Interviewer: The target is a DUF2789 domain-containing protein from Oceanospirillales: MMITDLIDQDDFYEYLKAAGVPLEQGLSPEQCSQAALQWMSGQDELVRAQFAESVALLQLQIPVMLPEVQEALAVLAAGVRISR

The starting nanobody, numbered sequentially along its chain, is: EVQLVESGGGVVQPGGSLRLSCAASGFTLSDYPMYWYRQAAGIERELIASINLDGVTHYVDSVKGRFTISRDNSENTMYLQMNSLRAEDTGLYYCAAEGWIGKRLVKYWGQGTLVTVSS

Designer: Every structure and binding effect here is a computed prediction, not a measurement.

Interviewer: Would the binder substitutions S50P and K103F disrupt binding?

Designer: Yes, predicted binding weakens, so the starting design stays. In CDR3, K103 lies against target D11 and Y15 and forms a salt bridge with D11, which phenylalanine cannot do. S50 in CDR2 only grazes target L46 and A49, but proline could strain the backbone. The variant has no reliable pose, and either change could be responsible.

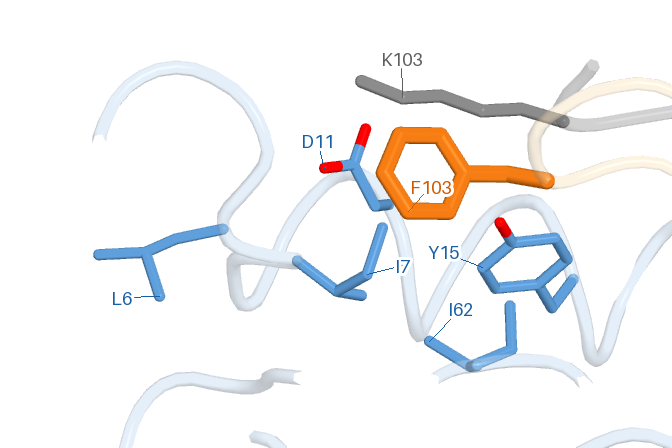
K103F overlaid on the earlier pose, with the old side chain gray, the new one orange, and target residues including D11 and Y15 blue. Here and below, any dashes link polar atoms that lie close in one sampled model; the discussion ignores those that don't recur across predictions.

Interviewer: Is H58S with G99Y better, worse or a tie?

Designer: Worse, by prediction, and both are dropped. H58 in CDR2 hydrogen-bonds to target E45 and rests on A49, while G99 in CDR3 just brushes target L57. Serine may be too short, or tyrosine may crowd the loop, but the new contacts are uncertain.

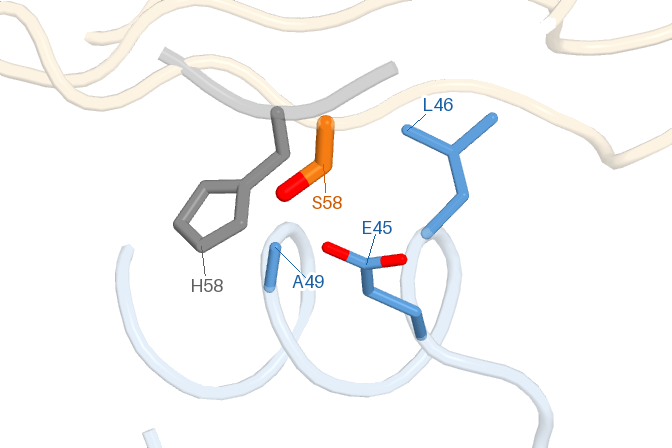
H58S beside target E45, L46 and A49.

Interviewer: Rate N52D as positive, negative or null for affinity.

Designer: Positive, the prediction says, making it the best design so far. This CDR2 residue still touches target E53, but trades a hydrogen bond for a nearby like charge, which doesn't explain a gain. The benefit may come from new contacts elsewhere: binder L53 meets target L57, binder L105 meets target S54, and binder E98 hydrogen-bonds to target Q50.

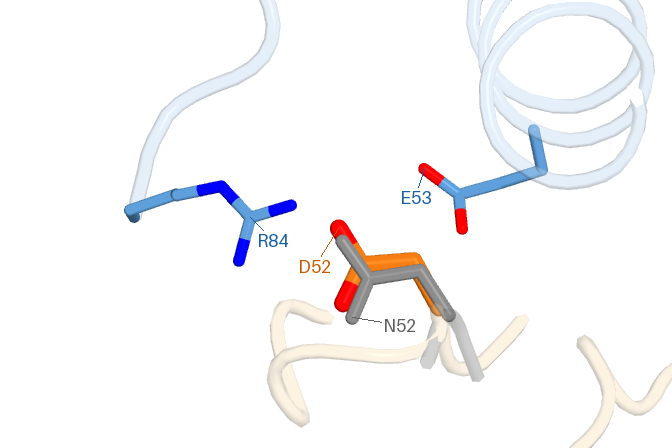
N52D with target E53 and R84.

Interviewer: Which binds more tightly, the variant with H58R and E98R or the best design so far?

Designer: The best design so far, by a wide predicted margin. Its H58 hydrogen-bonds to target E45 and touches L46 and A49, and its E98, in CDR3, hydrogen-bonds to target Q50. Two long, positive side chains may not fit this version of the interface, though the variant cannot be placed reliably.

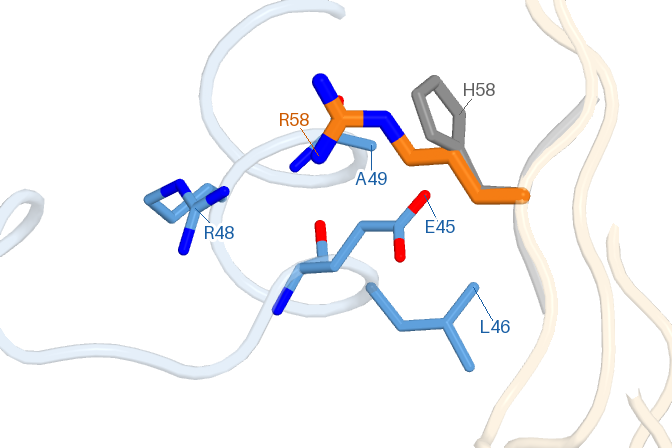
H58R overlaid on the earlier pose, near target E45, L46, R48 and A49.

Interviewer: Would P33L disrupt binding?

Designer: Yes, modelled binding falls sharply, so proline stays. P33 in CDR1 sits against target E53 and L57. Leucine is larger and frees the backbone, which may unsettle the loop in these surroundings, but there is no dependable pose to check.

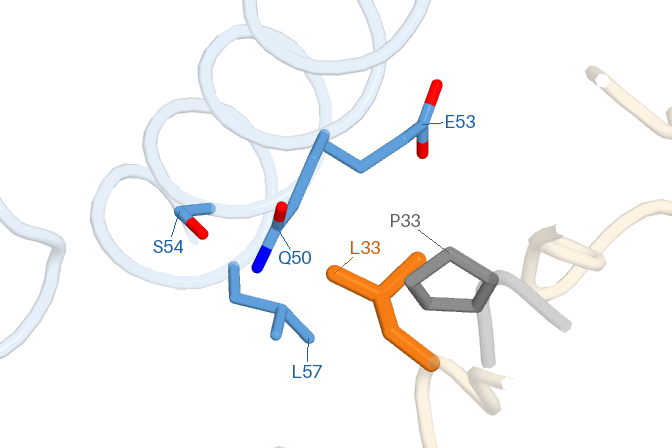
P33L facing target Q50, E53, S54 and L57.

Interviewer: How would you tag S50Y with D52Y: better, worse or tie?

Designer: Far worse in the prediction, so neither is kept. Binder S50 skims target L46 and A49, and binder D52 rests on target E53. The variant's placement is unresolved, but two aromatic rings may overfill this part of CDR2.

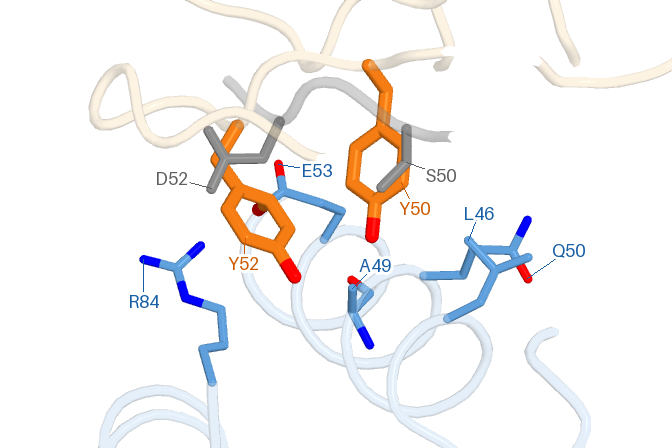
S50Y and D52Y near target L46, A49, Q50 and E53.

Interviewer: Is D52S with W100L positive, negative or null?

Designer: Positive for predicted affinity, and both carry forward. Serine still touches target E53, without the like charge. In CDR3, W100 covers target Y15, A18, A19, L57 and L58 and hydrogen-bonds to the S54 backbone. Leucine keeps Y15 and L57 and reaches target Q61 and I62.

Elsewhere, binder L47 gains target Q50, binder L53 loses target L57, and binder E98 moves its hydrogen bond from target Q50 to S54. Binder K103 leaves target Y15 and bonds to the T4 backbone. Less repulsion, a better nonpolar fit, or both could explain the gain.

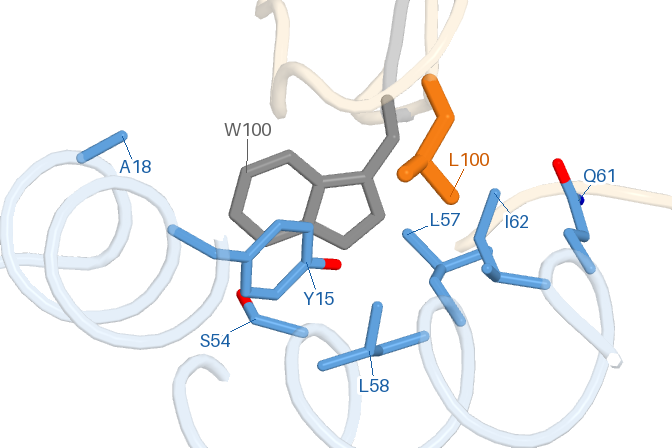
W100L among target Y15, L57, L58, Q61 and I62.

Interviewer: Compare P33L plus E98R with the best design so far. Which binds more tightly?

Designer: The existing design is expected to bind far more tightly, and it stays. Its P33 contacts target E53 and L57, and its E98 hydrogen-bonds to target S54. Both substitutions add bulk against one helix, but without a trustworthy pose the cause remains open.

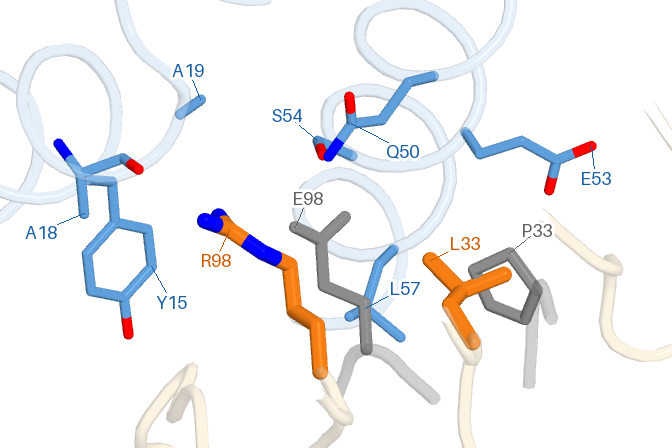
P33L and E98R near target Q50, E53, S54 and L57.

Interviewer: Would E98R with K107N disrupt binding?

Designer: No, it enhances predicted binding, and both are kept. Binder R98 retains the hydrogen bond to target S54 and also lies against Q50. In CDR3, K107 only grazes target Q50, and asparagine makes no lasting contact. Since E98R fares badly in its earlier pairings, removing a nearby positive charge may help accommodate it, though neither change is isolated.

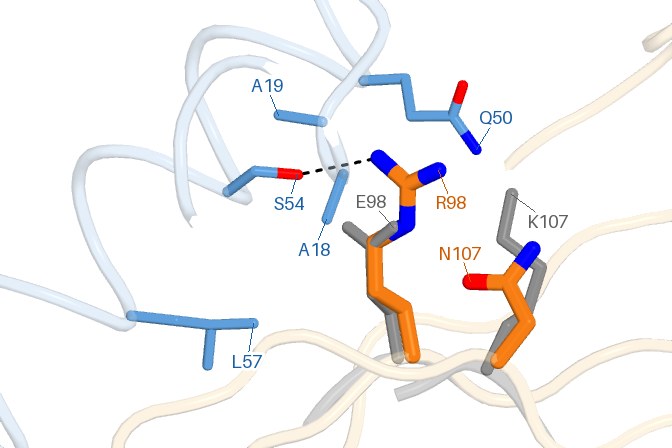
E98R and K107N with target A18, A19, Q50 and S54.

Interviewer: Better, worse or tie for S52H with K103Y?

Designer: Much worse, as modelled, and both are discarded. Binder K103 now hydrogen-bonds to the target L6 backbone, lies along I7 and D11, and pairs with D11's charge. Tyrosine cannot supply that salt bridge. Binder S52 hardly reaches target E53, and histidine might crowd it. No clear pose emerges to separate these possibilities.

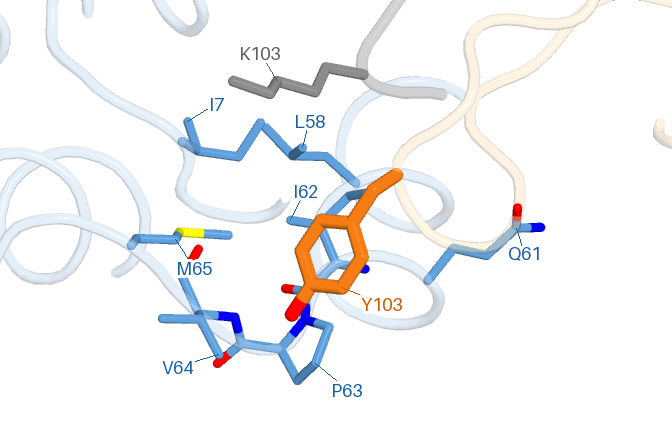
K103Y overlaid on the earlier pose, with target residues including I7, L58, Q61 and I62.

Interviewer: How do you rate H58N with L100F for affinity?

Designer: Strongly negative, by prediction, so neither stays. Binder H58 touches target E45, L46 and A49, whereas asparagine keeps only A49. Phenylalanine retains leucine's contacts with target Y15, L57 and I62 and adds L58 and Q61. Meanwhile, binder K103 swaps its bond to target L6 for a backbone hydrogen bond with Y15, and binder L105 loses that tyrosine. The larger ring may displace its neighbours, or the loss at binder position 58 may dominate.

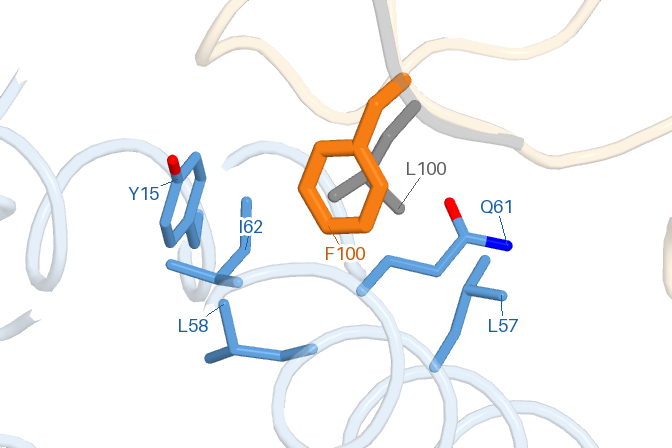
L100F among target Y15, L57, L58, Q61 and I62.

Interviewer: Which binds more tightly, R98Y with L105I or the best design so far?

Designer: The best design so far, with a large computed lead. Tyrosine may not reproduce binder R98's hold on target Q50 and S54. L105 in CDR3 nestles against target Y15, A18 and A19, where isoleucine's earlier branching could fit poorly. The variant's own contacts are uncertain.

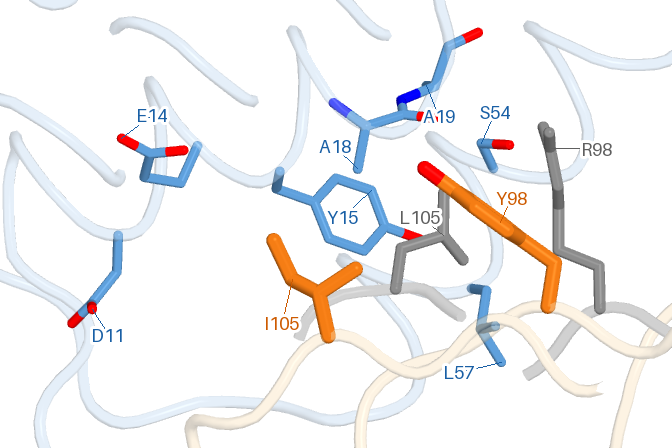
R98Y and L105I near target Y15, A18, A19 and S54.

Interviewer: Would P33L with H58R disrupt binding?

Designer: No, predicted binding improves, giving a new best design so far. Binder L33 meets target E53 and L57, as proline does. Binder R58 keeps target L46 and A49 but leaves E45, which also loses its salt bridge to binder K64. Binder R98 and N107 gain hydrogen bonds to the target backbone at A19 and A18, respectively, which may outweigh those losses. Both substitutions appear in earlier losing variants, so their value seems to depend on the surrounding sequence.

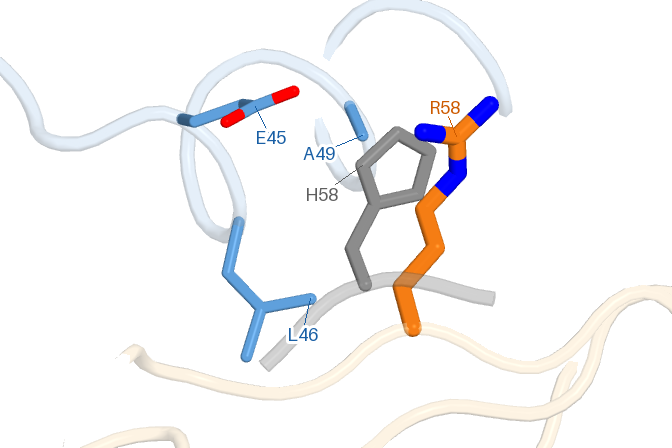
H58R beside target E45, L46 and A49.

Interviewer: Tag R98Q as better, worse or tie.

Designer: Worse in the prediction, so arginine stays. It lies against target A19 and Q50 and hydrogen-bonds to both S54 and the A19 backbone. Glutamine only brushes those residues and A18. This lone substitution suggests that arginine's reach and multiple hydrogen-bond donors matter for spanning the gap.

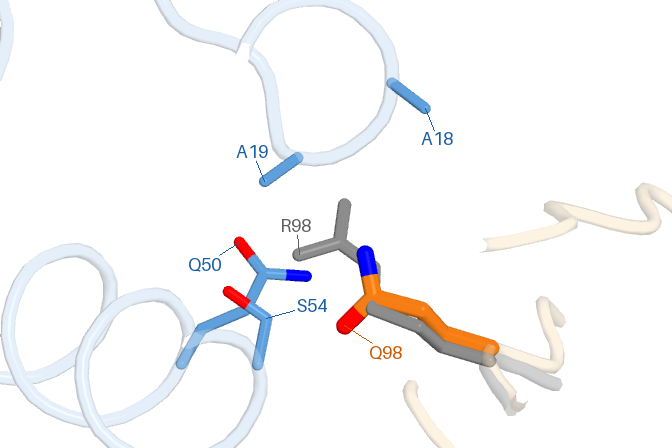
R98Q with target A18, A19, Q50 and S54.

Interviewer: Positive, negative or null for R98V with L100I?

Designer: Very negative for expected affinity, and both are dropped. Valine loses arginine's hydrogen bonds and merely grazes target L57. Isoleucine keeps leucine's partners, target Y15, L57, Q61 and I62. Binder R104 gains a salt bridge to target D11 and contact with E14, apparently too little to compensate. The contacts point toward R98V, without isolating it.

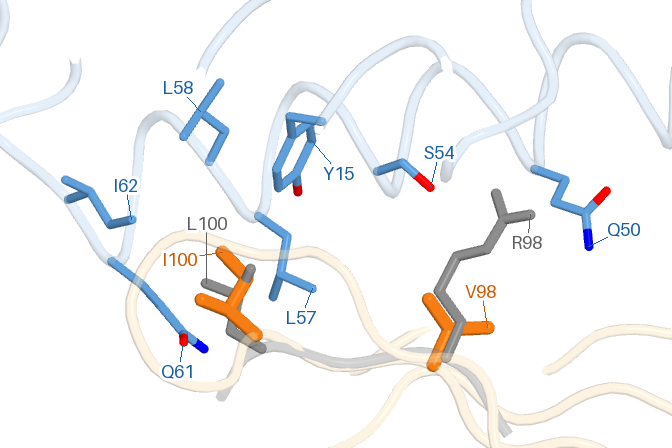
R98V and L100I near target Y15, Q50, S54, L57 and I62.

Interviewer: Between L100F with N107P and the best design so far, which is tighter?

Designer: The existing design is predicted to be much tighter, and it stays. Binder N107 hydrogen-bonds to the target A18 backbone, and proline has no donor to replace it. Phenylalanine may also crowd binder L100's site at target Y15, L57, Q61 and I62. Without a settled pose, both explanations are tentative.

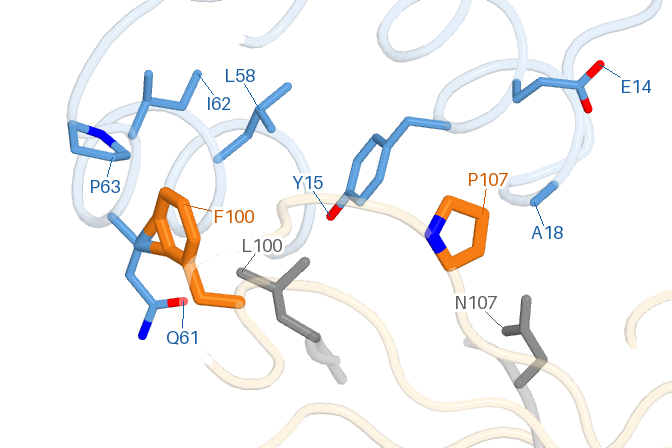
L100F and N107P near target Y15, A18, Q61 and I62.

Interviewer: Would Y35H with L100G disrupt binding?

Designer: Yes, severely in the prediction, so neither is adopted. Y35 in CDR1 rests on target Q50 and hydrogen-bonds to E53, which the shorter histidine may not reach. Glycine removes the side chain covering target Y15, L57, Q61 and I62. Either loss could matter, and the variant has no reliable placement.

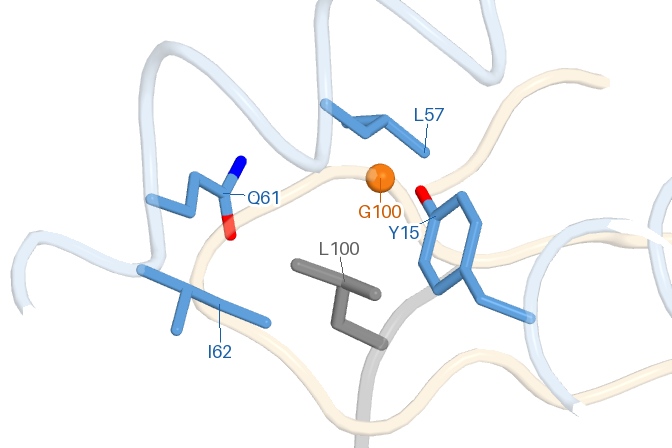
L100G with target Y15, L57, Q61 and I62.

Interviewer: Which design is best overall?

Designer: The one carrying P33L, N52S, H58R, E98R, W100L and K107N. It is predicted to bind far better than the start, with a confidently modelled interface: EVQLVESGGGVVQPGGSLRLSCAASGFTLSDYLMYWYRQAAGIERELIASISLDGVTRYVDSVKGRFTISRDNSENTMYLQMNSLRAEDTGLYYCAARGLIGKRLVNYWGQGTLVTVSS

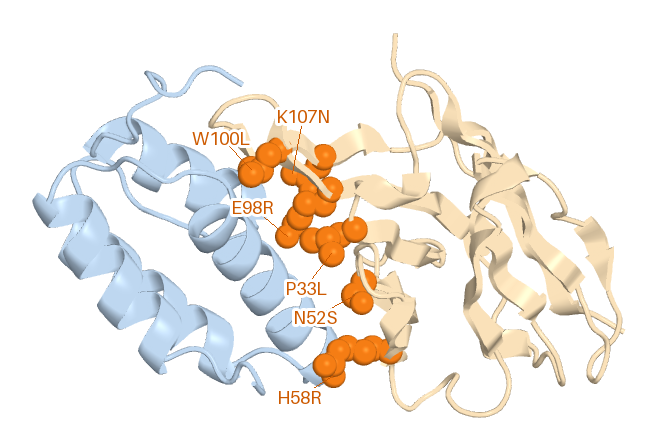
The final complex, with the target pale blue, the binder pale orange, and side chains that differ from the start as orange spheres.

Interviewer: What does this target want from a binder?

Designer: The predictions favor a CDR3 that combines nonpolar packing with polar anchors. Binder L100 covers target Y15, L57, Q61 and I62, and binder L105 covers target Y15, A18 and A19. Binder R98 bridges target S54 and the A19 backbone, binder N107 bonds to the target A18 backbone, and binder K103 supplies a positive partner for target D11.

Along the target helix from L46 to L57, they favor binder tyrosines at 35 and 37, hydrogen-bonding to target E53 and Q50, respectively. Binder L33, L47 and the long R58 provide packing, with a small, neutral residue at 52.

They disfavor shortening R98 once its bridge forms. Variants with aromatics at binder positions 52 or 103, phenylalanine or glycine at 100, short polar residues at 58, or proline at 50 or 107 also fare poorly, though always alongside another substitution. Finally, they favor P33L, H58R and E98R only in certain combinations, so each is best judged together with the rest of the interface.